# Reading a Mixed Surface: Nanobody Mutations Against a Bacterial Antitoxin

Some protein surfaces ask one thing of a binder. This one asks for several at once. The target is an antitoxin from the Enterobacter cloacae complex, and the site combines greasy strand residues (Ile11, Ile20, Tyr22, Trp63) and Phe18 in a loop with a scatter of acids: Glu19, Asp46, Asp47, Glu66, Asp71 and Glu74. A lone base, Lys77, sits among them. A binder has to cover the greasy part while giving the charged and polar groups suitable partners.

The binder is a nanobody, a single antibody domain that makes contact mostly through three loops, CDR1 to CDR3. Residues are numbered sequentially along each chain. Every structure and binding effect described here is a computer estimate, and only experiments could confirm it.

Target sequence: MKSYITVHSCIIGSGNDFEIDYSSDCMHFEKRDKAIKHGLKNQGSDDFNVGVVDDGRLVSLDWMNEVVSSDPDELHKIELAIGLND

Starting nanobody: QVQLVESGGGLVQAGGSLRLSCAASGRTDSIELMGWFRQAPGKEREFVAAISGVLRKTYYADSVKGRFTISRDNAKNTVYLQMNSLKPEDTAVYYCAAKLLEYRKPPGEKLHYWGQGTQVTVSS

Predicted structure:
């Protein structure tokens, strides 16, 4: 069963280091357009990706309707960072 | 290894514009994030802007939002910083930076790479 979440990212770091910090409220939606509307309601409405979740695993990150990442290693890092299964 | 070369710095009057370029070469397929930092005399280096082509996301420091735009030409492995409405407080050496994907970093490679810097001077 697929569900859709919003994934936010920002830069964390000092003048010598920078990292992408991922976060999500982990609210699952049954339809992509619901997740998109959820993301657009927040401040900085274009600063999120749609996370596609299948059986508790993050299987892609999308920009709106376009898959932009399906790399298993990157997705696993993000899955852990947002606490998807906490 | 990754090499980063900045260009486009110079002297400009307040209210003016400049466009910085950062060309990446070497093992560029491992780059997750490219961006710009700046360091004014007597200050610590600070974040300015970054772009992730993978996530299709741009990130800006609050002090430059609405005035600066970062973009990327993936075919040339080049990142640009369009700086508009420049202020004297934007005067600094601007450094290009790249961060590699941690899971794809070859053994012994650094996670972060830096350019040599390009001077931007904004006169009042």
């Amino acid at each position: 069963m697929k569900s859709y979440i919003t994934v936010h990212s920002c830069i964390i770091g000092s003048g010598n280091d920078f990292e992408i910090d991922y976060s999500s409220d982990c609210m699952h939606f049954e339809k992509r357009d619901k997740a998109i509307k959820h993301g657009l309601k927040n401040q900085g409405s274009d600063d999120f990706n749609v996370g596609v979740v299948d059986d508790g695993r993050l299987v892609s990150l999308d920009w709106m309707n376009e898959v932009v990442s399906s790399d298993p290693d990157e997705l696993h890092k993000i899955e852990l960072a947002i606490g998807l299964n906490d | 290894q990754v090499q980063l070369v900045e260009s486009g710095g110079g002297l400009v009057q307040a209210g003016g514009s400049l466009r910085l370029s950062c060309a990446a070469s070497g093992r560029t397929d491992s780059i997750e994030l490219m961006g710009w930092f700046r360091q004014a005399p007597g200050k610590e280096r600070e974040f300015v802007a970054a772009i992730s082509g993978v996530l299709r996301k741009t990130y800006y420091a609050d002090s430059v939002k609405g005035r600066f735009t970062i973009s990327r030409d993936n075919a040339k492995n080049t990142v640009y910083l369009q700086m508009n409405s420049l202020k004297p407080e934007d005067t600094a050496v601007y450094y290009c930076a790249a961060k590699l994907l941690e899971y794809r970093k070859p053994p012994g490679e650094k996670l972060h790479y830096w350019g040599q810097g390009t001077q931007v001077t904004v006169s009042s």

Each mutant below is compared with the working design, meaning the best predicted binder so far. A mutation is carried forward only if it is predicted to improve on that design.

## T58H

Is swapping the binder's Thr58 for histidine, late in CDR2, bad news for binding? No, it's good news: predicted affinity clearly rises, and His58 joins the working design. The contacts don't say why. Neither the threonine nor the histidine shows a steady contact with the target in this comparison.

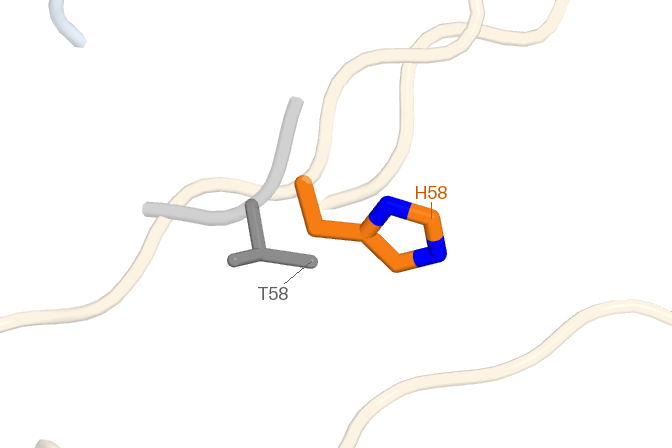
Close-up of T58H, with the old side chain in gray and the new one in orange; no target residue, which would be blue, is close enough to be drawn. The close-ups each come from a single predicted structure, whose polar contacts are dashed; a bond that most other predictions lack is treated as absent in the text.

## K99R

Does K99R, in CDR3, raise binding? It doesn't; predicted binding is flat, so Lys99 stays. The lysine lies against the target's Phe18 and Glu19, with the like-charged Lys77 nearby. Arginine keeps all of that and adds a side-chain hydrogen bond to the backbone of Phe18 and a salt bridge with Glu19. Meanwhile the binder's Trp114 loses its contact with Gly15, which may offset part of the gain.

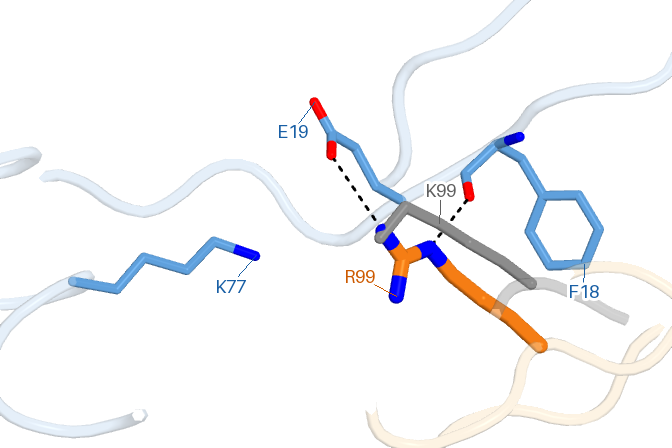
Close-up of K99R beside the target's Phe18, Glu19 and Lys77.

## K57N

What happens to affinity when K57N is introduced into CDR2? It holds steady in the prediction, and Lys57 is kept. The lysine side chain hydrogen-bonds to the backbone of the target's Asp47. The shorter asparagine rests against Asp47 and hydrogen-bonds to Ser9 and Asn49 instead. One set of polar contacts seems to stand in for another.

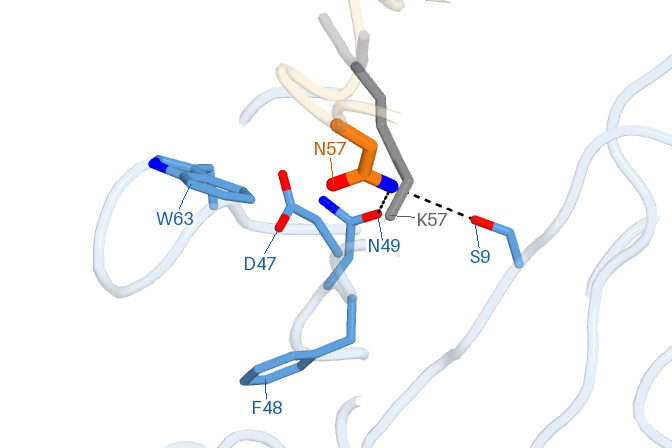
Close-up of K57N among the target's Ser9, Asp47, Phe48, Asn49 and Trp63.

## Y103F

Would Y103F, in CDR3, be bad news? It is neither good nor bad: predicted binding barely changes, and Tyr103 remains. The tyrosine lies against the target's Asp73 and Glu74, the phenylalanine against Asp73 and Lys77. Phenylalanine lacks only the hydroxyl, which makes no hydrogen bond to the target in this version of the complex, so there is probably little to lose.

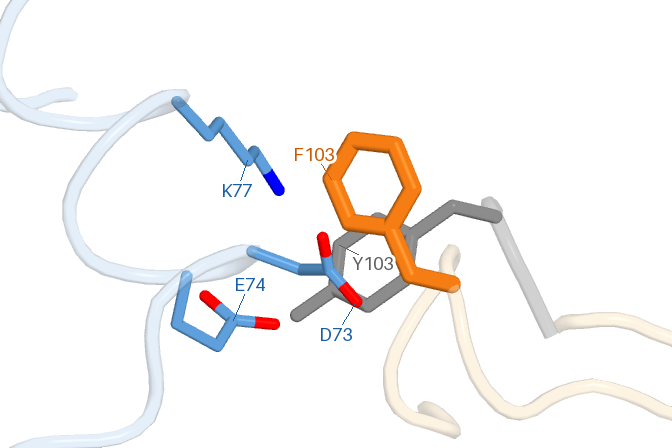
Close-up of Y103F near the target's Asp73, Glu74 and Lys77.

## R56H with K57Q

Do R56H and K57Q, neighbors in CDR2, raise binding together? They do, plainly, according to the model, and both enter the working design. Arg56 rests on the target's Val68, whereas His56 moves onto Trp63. Lys57 has its hydrogen bond to the backbone of Asp47; Gln57 instead contacts Asp47 and Phe48, and its side chain hydrogen-bonds to the Phe48 backbone and to Asn49. The aromatic and polar contacts plausibly help, but the pair was tested together, so neither mutation can claim the credit.

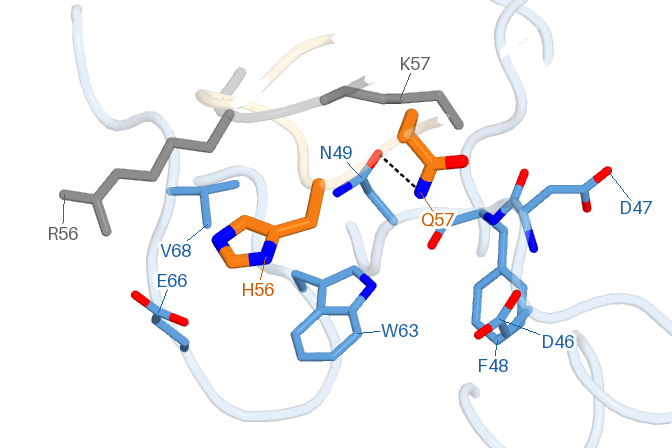
Close-up of R56H and K57Q, with target residues including Asp47, Phe48, Asn49, Trp63 and Val68.

## V54R

What does V54R, also in CDR2, do to affinity? It rises clearly in the prediction, and Arg54 is carried forward. Val54 only grazes the target's Val68. Arginine forms a salt bridge with Glu74 and a side-chain hydrogen bond to the backbone of Val68, while the binder's Tyr103 gains a hydrogen bond to Glu74. The likely reason is charge: a positive side chain now faces an acid.

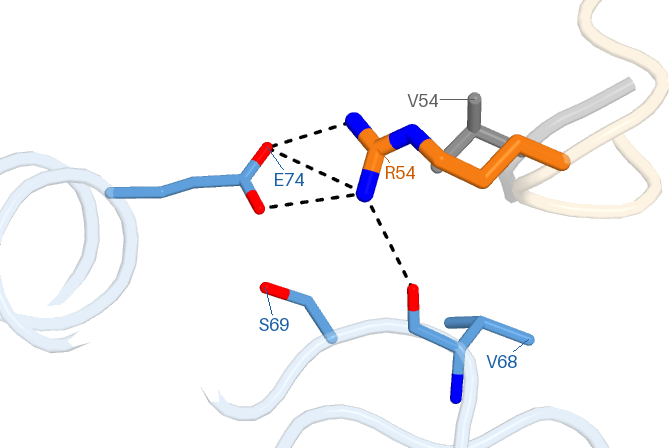
Close-up of V54R beside the target's Val68, Ser69 and Glu74.

## Y59Q

Is Y59Q, at the end of CDR2, bad news? Yes, it's very bad news: predicted binding drops sharply, and Tyr59 stays. The tyrosine spans the target's Ser9, Cys10 and Ile11 and hydrogen-bonds to Ser9. Glutamine keeps only the contact with Ile11. Losing a broad aromatic ring probably leaves this strand poorly covered.

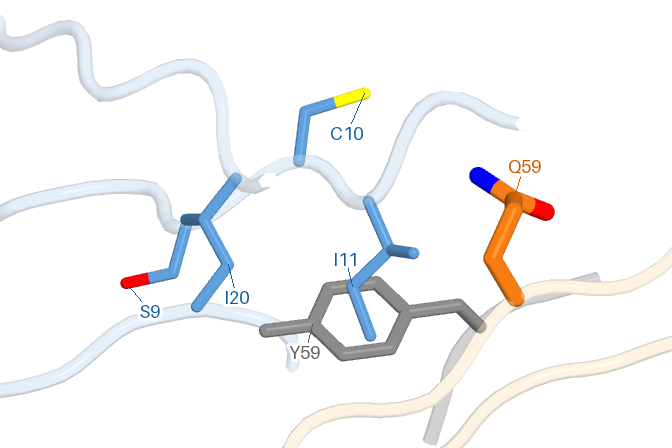
Close-up of Y59Q against the target's Ser9, Cys10, Ile11 and Ile20.

## R54S

Does R54S raise binding? It doesn't; it lowers it, by a large predicted margin, so Arg54 stays. Serine gives up both the salt bridge with the target's Glu74 and the hydrogen bond to the Val68 backbone, leaving a faint touch on Val68. The hydrogen bond from the binder's Tyr103 to Glu74 goes too. Serine is small and uncharged, so it cannot replace arginine's charge pairing.

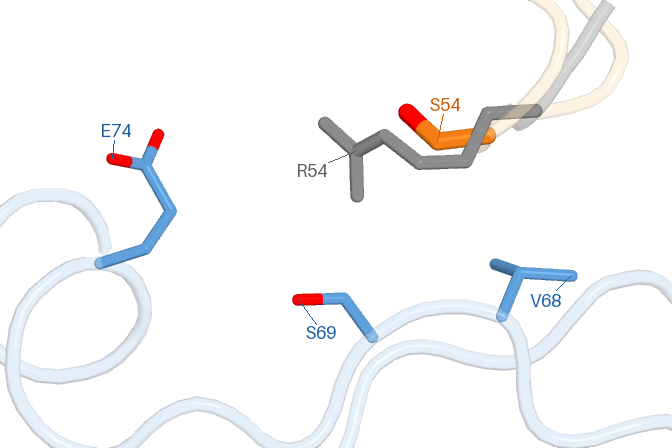
Close-up of R54S near the target's Val68, Ser69 and Glu74.

## Y59M

What happens to affinity when Tyr59 becomes methionine? It falls steeply in the prediction, and the tyrosine is retained. Met59 still touches the target's Ile11 but loses Ser9 and Cys10, along with the hydrogen bond to Ser9. Greasiness alone, it seems, does not make up for the missing ring and hydroxyl.

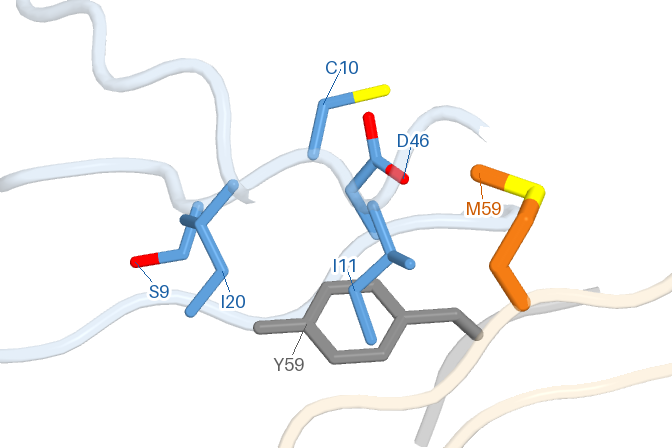
Close-up of Y59M with the target's Ser9, Cys10, Ile11, Ile20 and Asp46.

## L33I with R54K

Would L33I in CDR1 and R54K in CDR2, made together, be bad news? Neither good nor bad: predicted binding stays level, and neither mutation is kept. Ile33 holds Leu33's contacts with the target's Ile11, Phe18 and Ile20 and adds Glu19. Lys54 keeps the salt bridge with Glu74 but not arginine's hydrogen bond to the Val68 backbone. Preserving the greasy contact and the positive charge may be why so little changes, though the pair could also hide opposing effects.

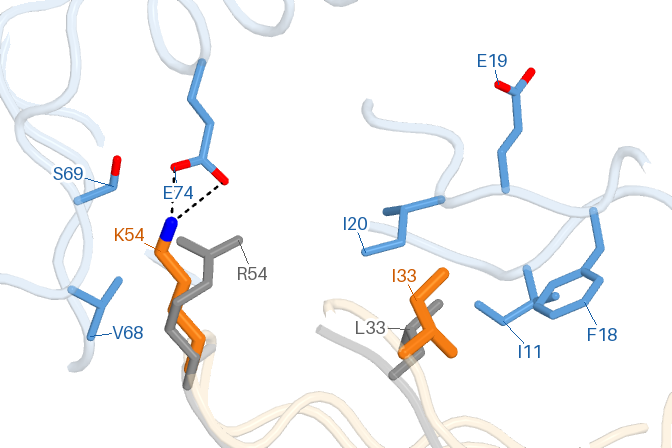
Close-up of L33I and R54K, with target residues including Ile11, Phe18, Ile20, Val68 and Glu74.

## Y59P with Y103F

Do Y59P and Y103F raise binding as a pair? They don't; predicted binding falls sharply, and both tyrosines stay. Pro59 keeps Ile11 but loses Ser9 and Cys10. Phe103 still lies against the target's Asp71 and Glu74, and now Asp73, without the hydrogen bond to Glu74. The nanobody also settles differently on the target, and its Leu55 loses contact with Tyr22 and Asn49. The damage cannot be assigned to one mutation, but losing Tyr59's strand contacts is a likely part of it.

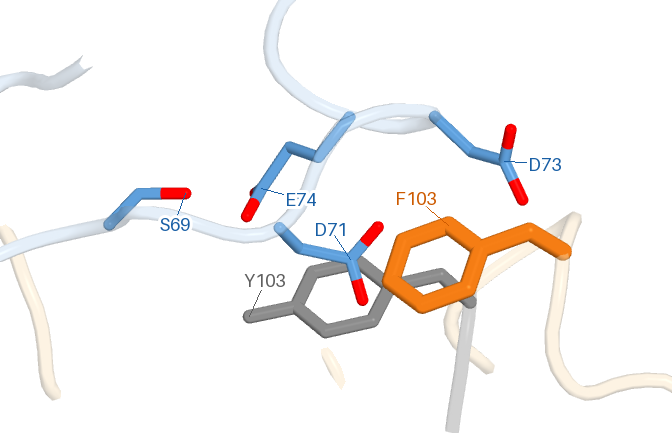
Close-up of Y103F, from the mutant that also carries Y59P, near the target's Ser69, Asp71, Asp73 and Glu74.

## H56I with Q57M

What happens to affinity when H56I and Q57M replace two polar CDR2 residues with greasy ones? It falls a long way in the prediction, and His56 and Gln57 remain. Ile56 touches the target's Trp63 and Val68 but drops histidine's hydrogen bond to Glu66. Met57 keeps Asp47 yet loses Phe48 and the hydrogen bonds to the Phe48 backbone and Asn49. Polarity appears to matter here, although the test doesn't separate the two positions.

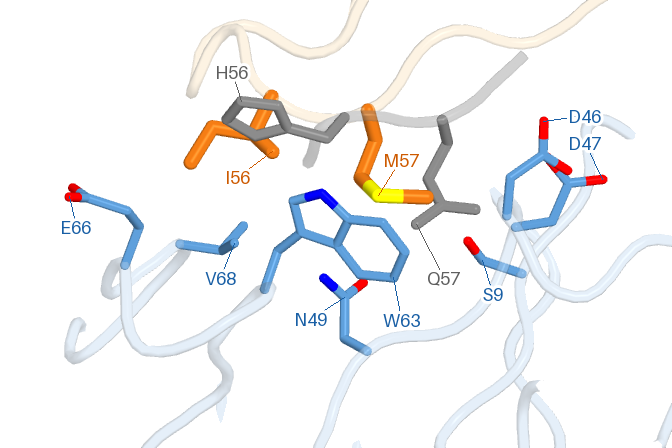
Close-up of H56I and Q57M, with target residues including Asp47, Asn49, Trp63, Glu66 and Val68.

## A50G

Is A50G, at the start of CDR2, bad news? Yes, and severely so in the model; Ala50 stays. Both residues make only a slight touch on the target's Ile11, so the direct contact doesn't explain the drop. Elsewhere, the binder's His112 loses its contacts with Phe18, and Lys99 loses Glu19, which may contribute.

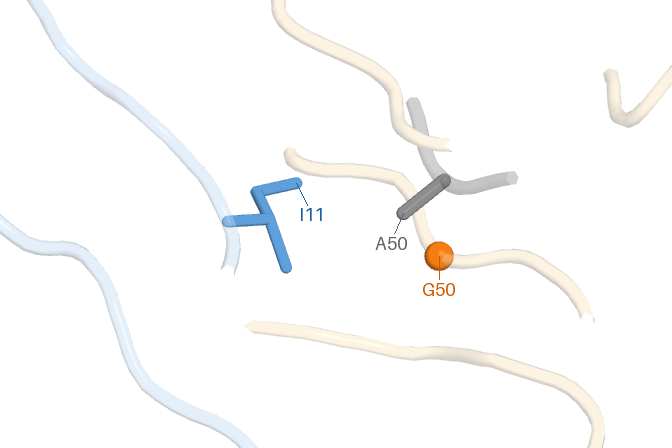
Close-up of A50G beside the target's Ile11.

## K99T

Does K99T raise binding? It doesn't; it lowers it plainly in the prediction, and Lys99 stays. Threonine still reaches the target's Phe18 but not Glu19. The salt bridge between the binder's Glu102 and the target's Lys77 also disappears. A shorter, uncharged side chain probably suits this spot beside an acid less well.

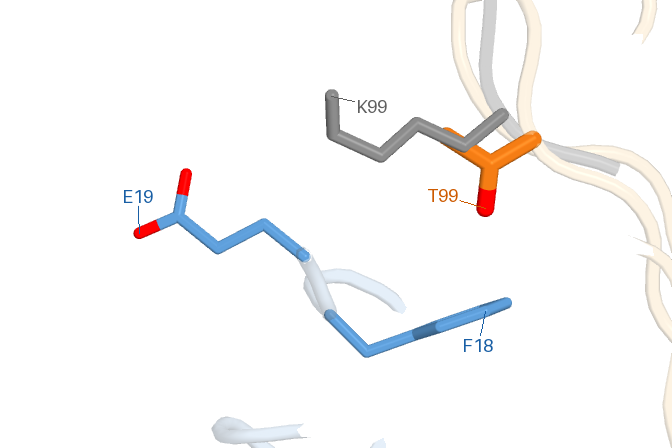
Close-up of K99T with the target's Phe18 and Glu19.

## E102Q with Y103F

What happens to affinity when E102Q and Y103F are introduced together in CDR3? It falls sharply, according to the model, and both original residues are kept. Glu102 forms a salt bridge with the target's Lys77, which neutral Gln102 barely reaches. Phe103 stays against Asp71 and Glu74 but loses tyrosine's hydrogen bond to Glu74. Losing a charge pair and a hydrogen bond fits the decline, but their shares are unknown.

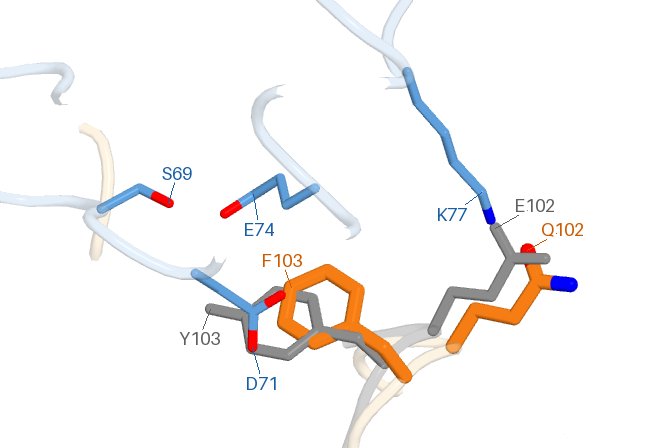
Close-up of E102Q and Y103F near the target's Ser69, Asp71, Glu74 and Lys77.

## L33I

Is L33I on its own, in CDR1, bad news? No, it's good news: predicted binding clearly improves, and Ile33 enters the working design. The contacts don't readily explain it. Isoleucine keeps the target's Ile11 and Ile20 but loses Phe18, and the small rearrangements around it include both gains and losses. What is clear is that the side chain remains greasy and similar in size.

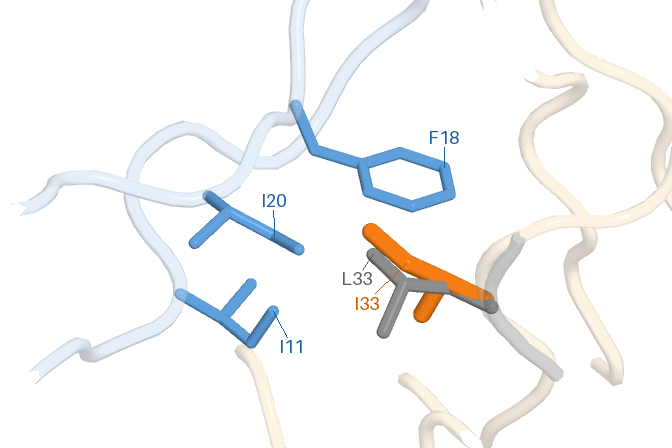
Close-up of L33I against the target's Ile11, Phe18 and Ile20.

## L55D

Does L55D, in CDR2, raise binding? It doesn't; predicted binding falls heavily, and Leu55 stays. The leucine rests on the target's Tyr22, and its backbone hydrogen-bonds to Asn49. Aspartate loses both and touches Val68 instead. A charged side chain is probably a poor replacement for a greasy one here.

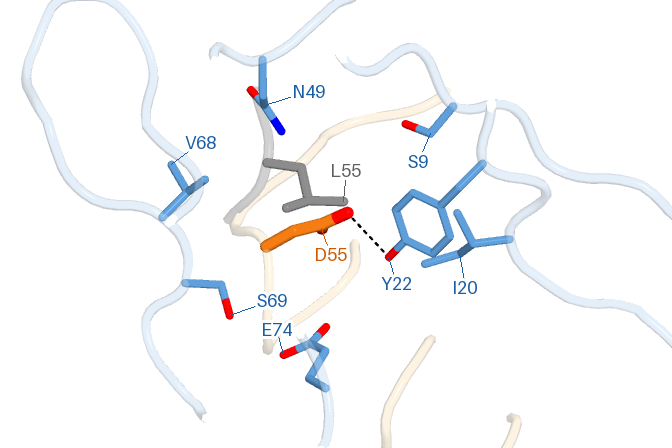
Close-up of L55D, with target residues including Tyr22, Asn49, Val68 and Glu74.

## R54V

What happens to affinity when Arg54 is returned to valine? It falls clearly in the prediction, so the arginine stays. Val54 only brushes the target's Val68, without the salt bridge to Glu74 or the hydrogen bond to the Val68 backbone. The binder's His56 also loses its hydrogen bond to Glu66. As with serine, the missing positive charge is a reasonable explanation.

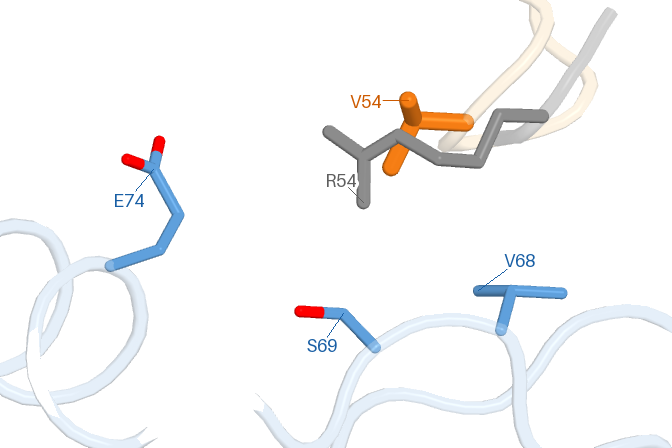
Close-up of R54V beside the target's Val68, Ser69 and Glu74.

## Y59S

Is Y59S bad news? Yes, very: predicted binding drops sharply, and Tyr59 is kept. Serine touches the target's Ile11 and its side chain hydrogen-bonds to that residue's backbone, but Ser9 and Cys10 are lost. So small a side chain probably covers too little of the strand, even with a new hydrogen bond.

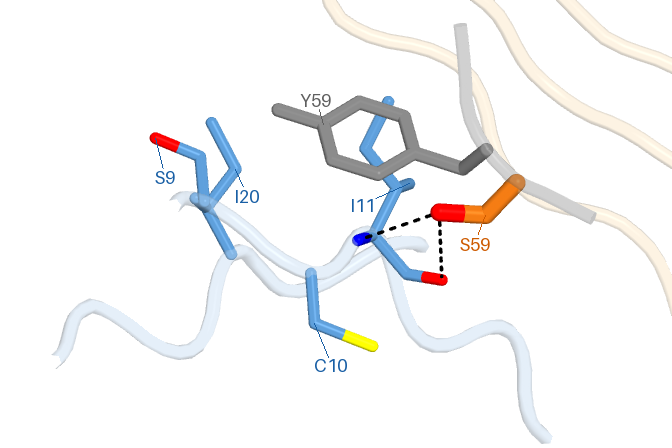
Close-up of Y59S with the target's Ser9, Cys10, Ile11 and Ile20.

## The design that emerges

The best predicted binder is the working design as it now stands, carrying L33I, V54R, R56H, K57Q and T58H. It is predicted to bind far better than the starting nanobody.

Final nanobody: QVQLVESGGGLVQAGGSLRLSCAASGRTDSIEIMGWFRQAPGKEREFVAAISGRLHQHYYADSVKGRFTISRDNAKNTVYLQMNSLKPEDTAVYYCAAKLLEYRKPPGEKLHYWGQGTQVTVSS

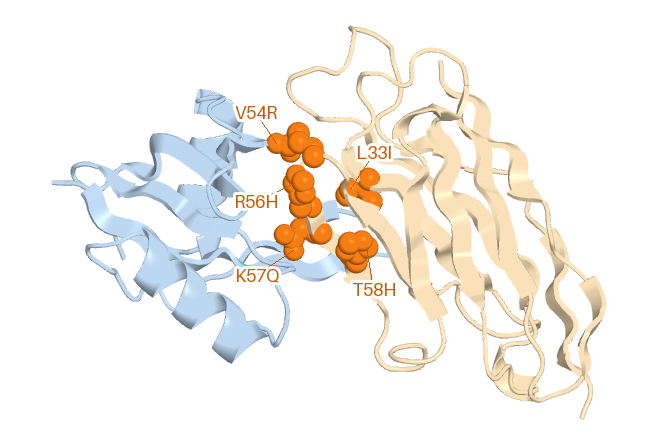
The whole final complex, with the target in pale blue, the binder in pale orange and the side chains that differ from the start as orange spheres.

## What this target wants from a binder

The predictions favor a binder whose CDR2 does much of the work. Position 59 wants tyrosine: glutamine, methionine and serine all fare far worse, as does proline alongside Y103F, and each loses Ser9 and Cys10. Position 54 wants a positive charge facing Glu74. Arginine beats valine and serine; lysine holds level only in company with L33I, which helps on its own, so lysine may be slightly the weaker choice.

Positions 56 and 57 favor the polar pair of histidine and glutamine over the greasy pair tested, though their separate contributions are unknown. Position 55 should stay greasy, with aspartate avoided, and position 50 favors alanine over glycine. Histidine is preferred to threonine at 58. It gains contacts with Asp47 in the final model, but its original benefit remains unexplained.

In CDR1, position 33 wants a greasy side chain against Ile11 and Ile20, with isoleucine favored over leucine. In CDR3, position 99 suits a long, positive side chain: lysine and arginine are level, while threonine is worse. Glu102, opposite Lys77, and Tyr103, beside Glu74, look worth keeping, but with less certainty. Y103F alone was neutral before Arg54 arrived, and its later declines came with other mutations.

The broad advice is to cover the strands with greasy and aromatic side chains, match charges at the edges, and avoid trimming large contact residues or putting greasy ones where polar contacts already work.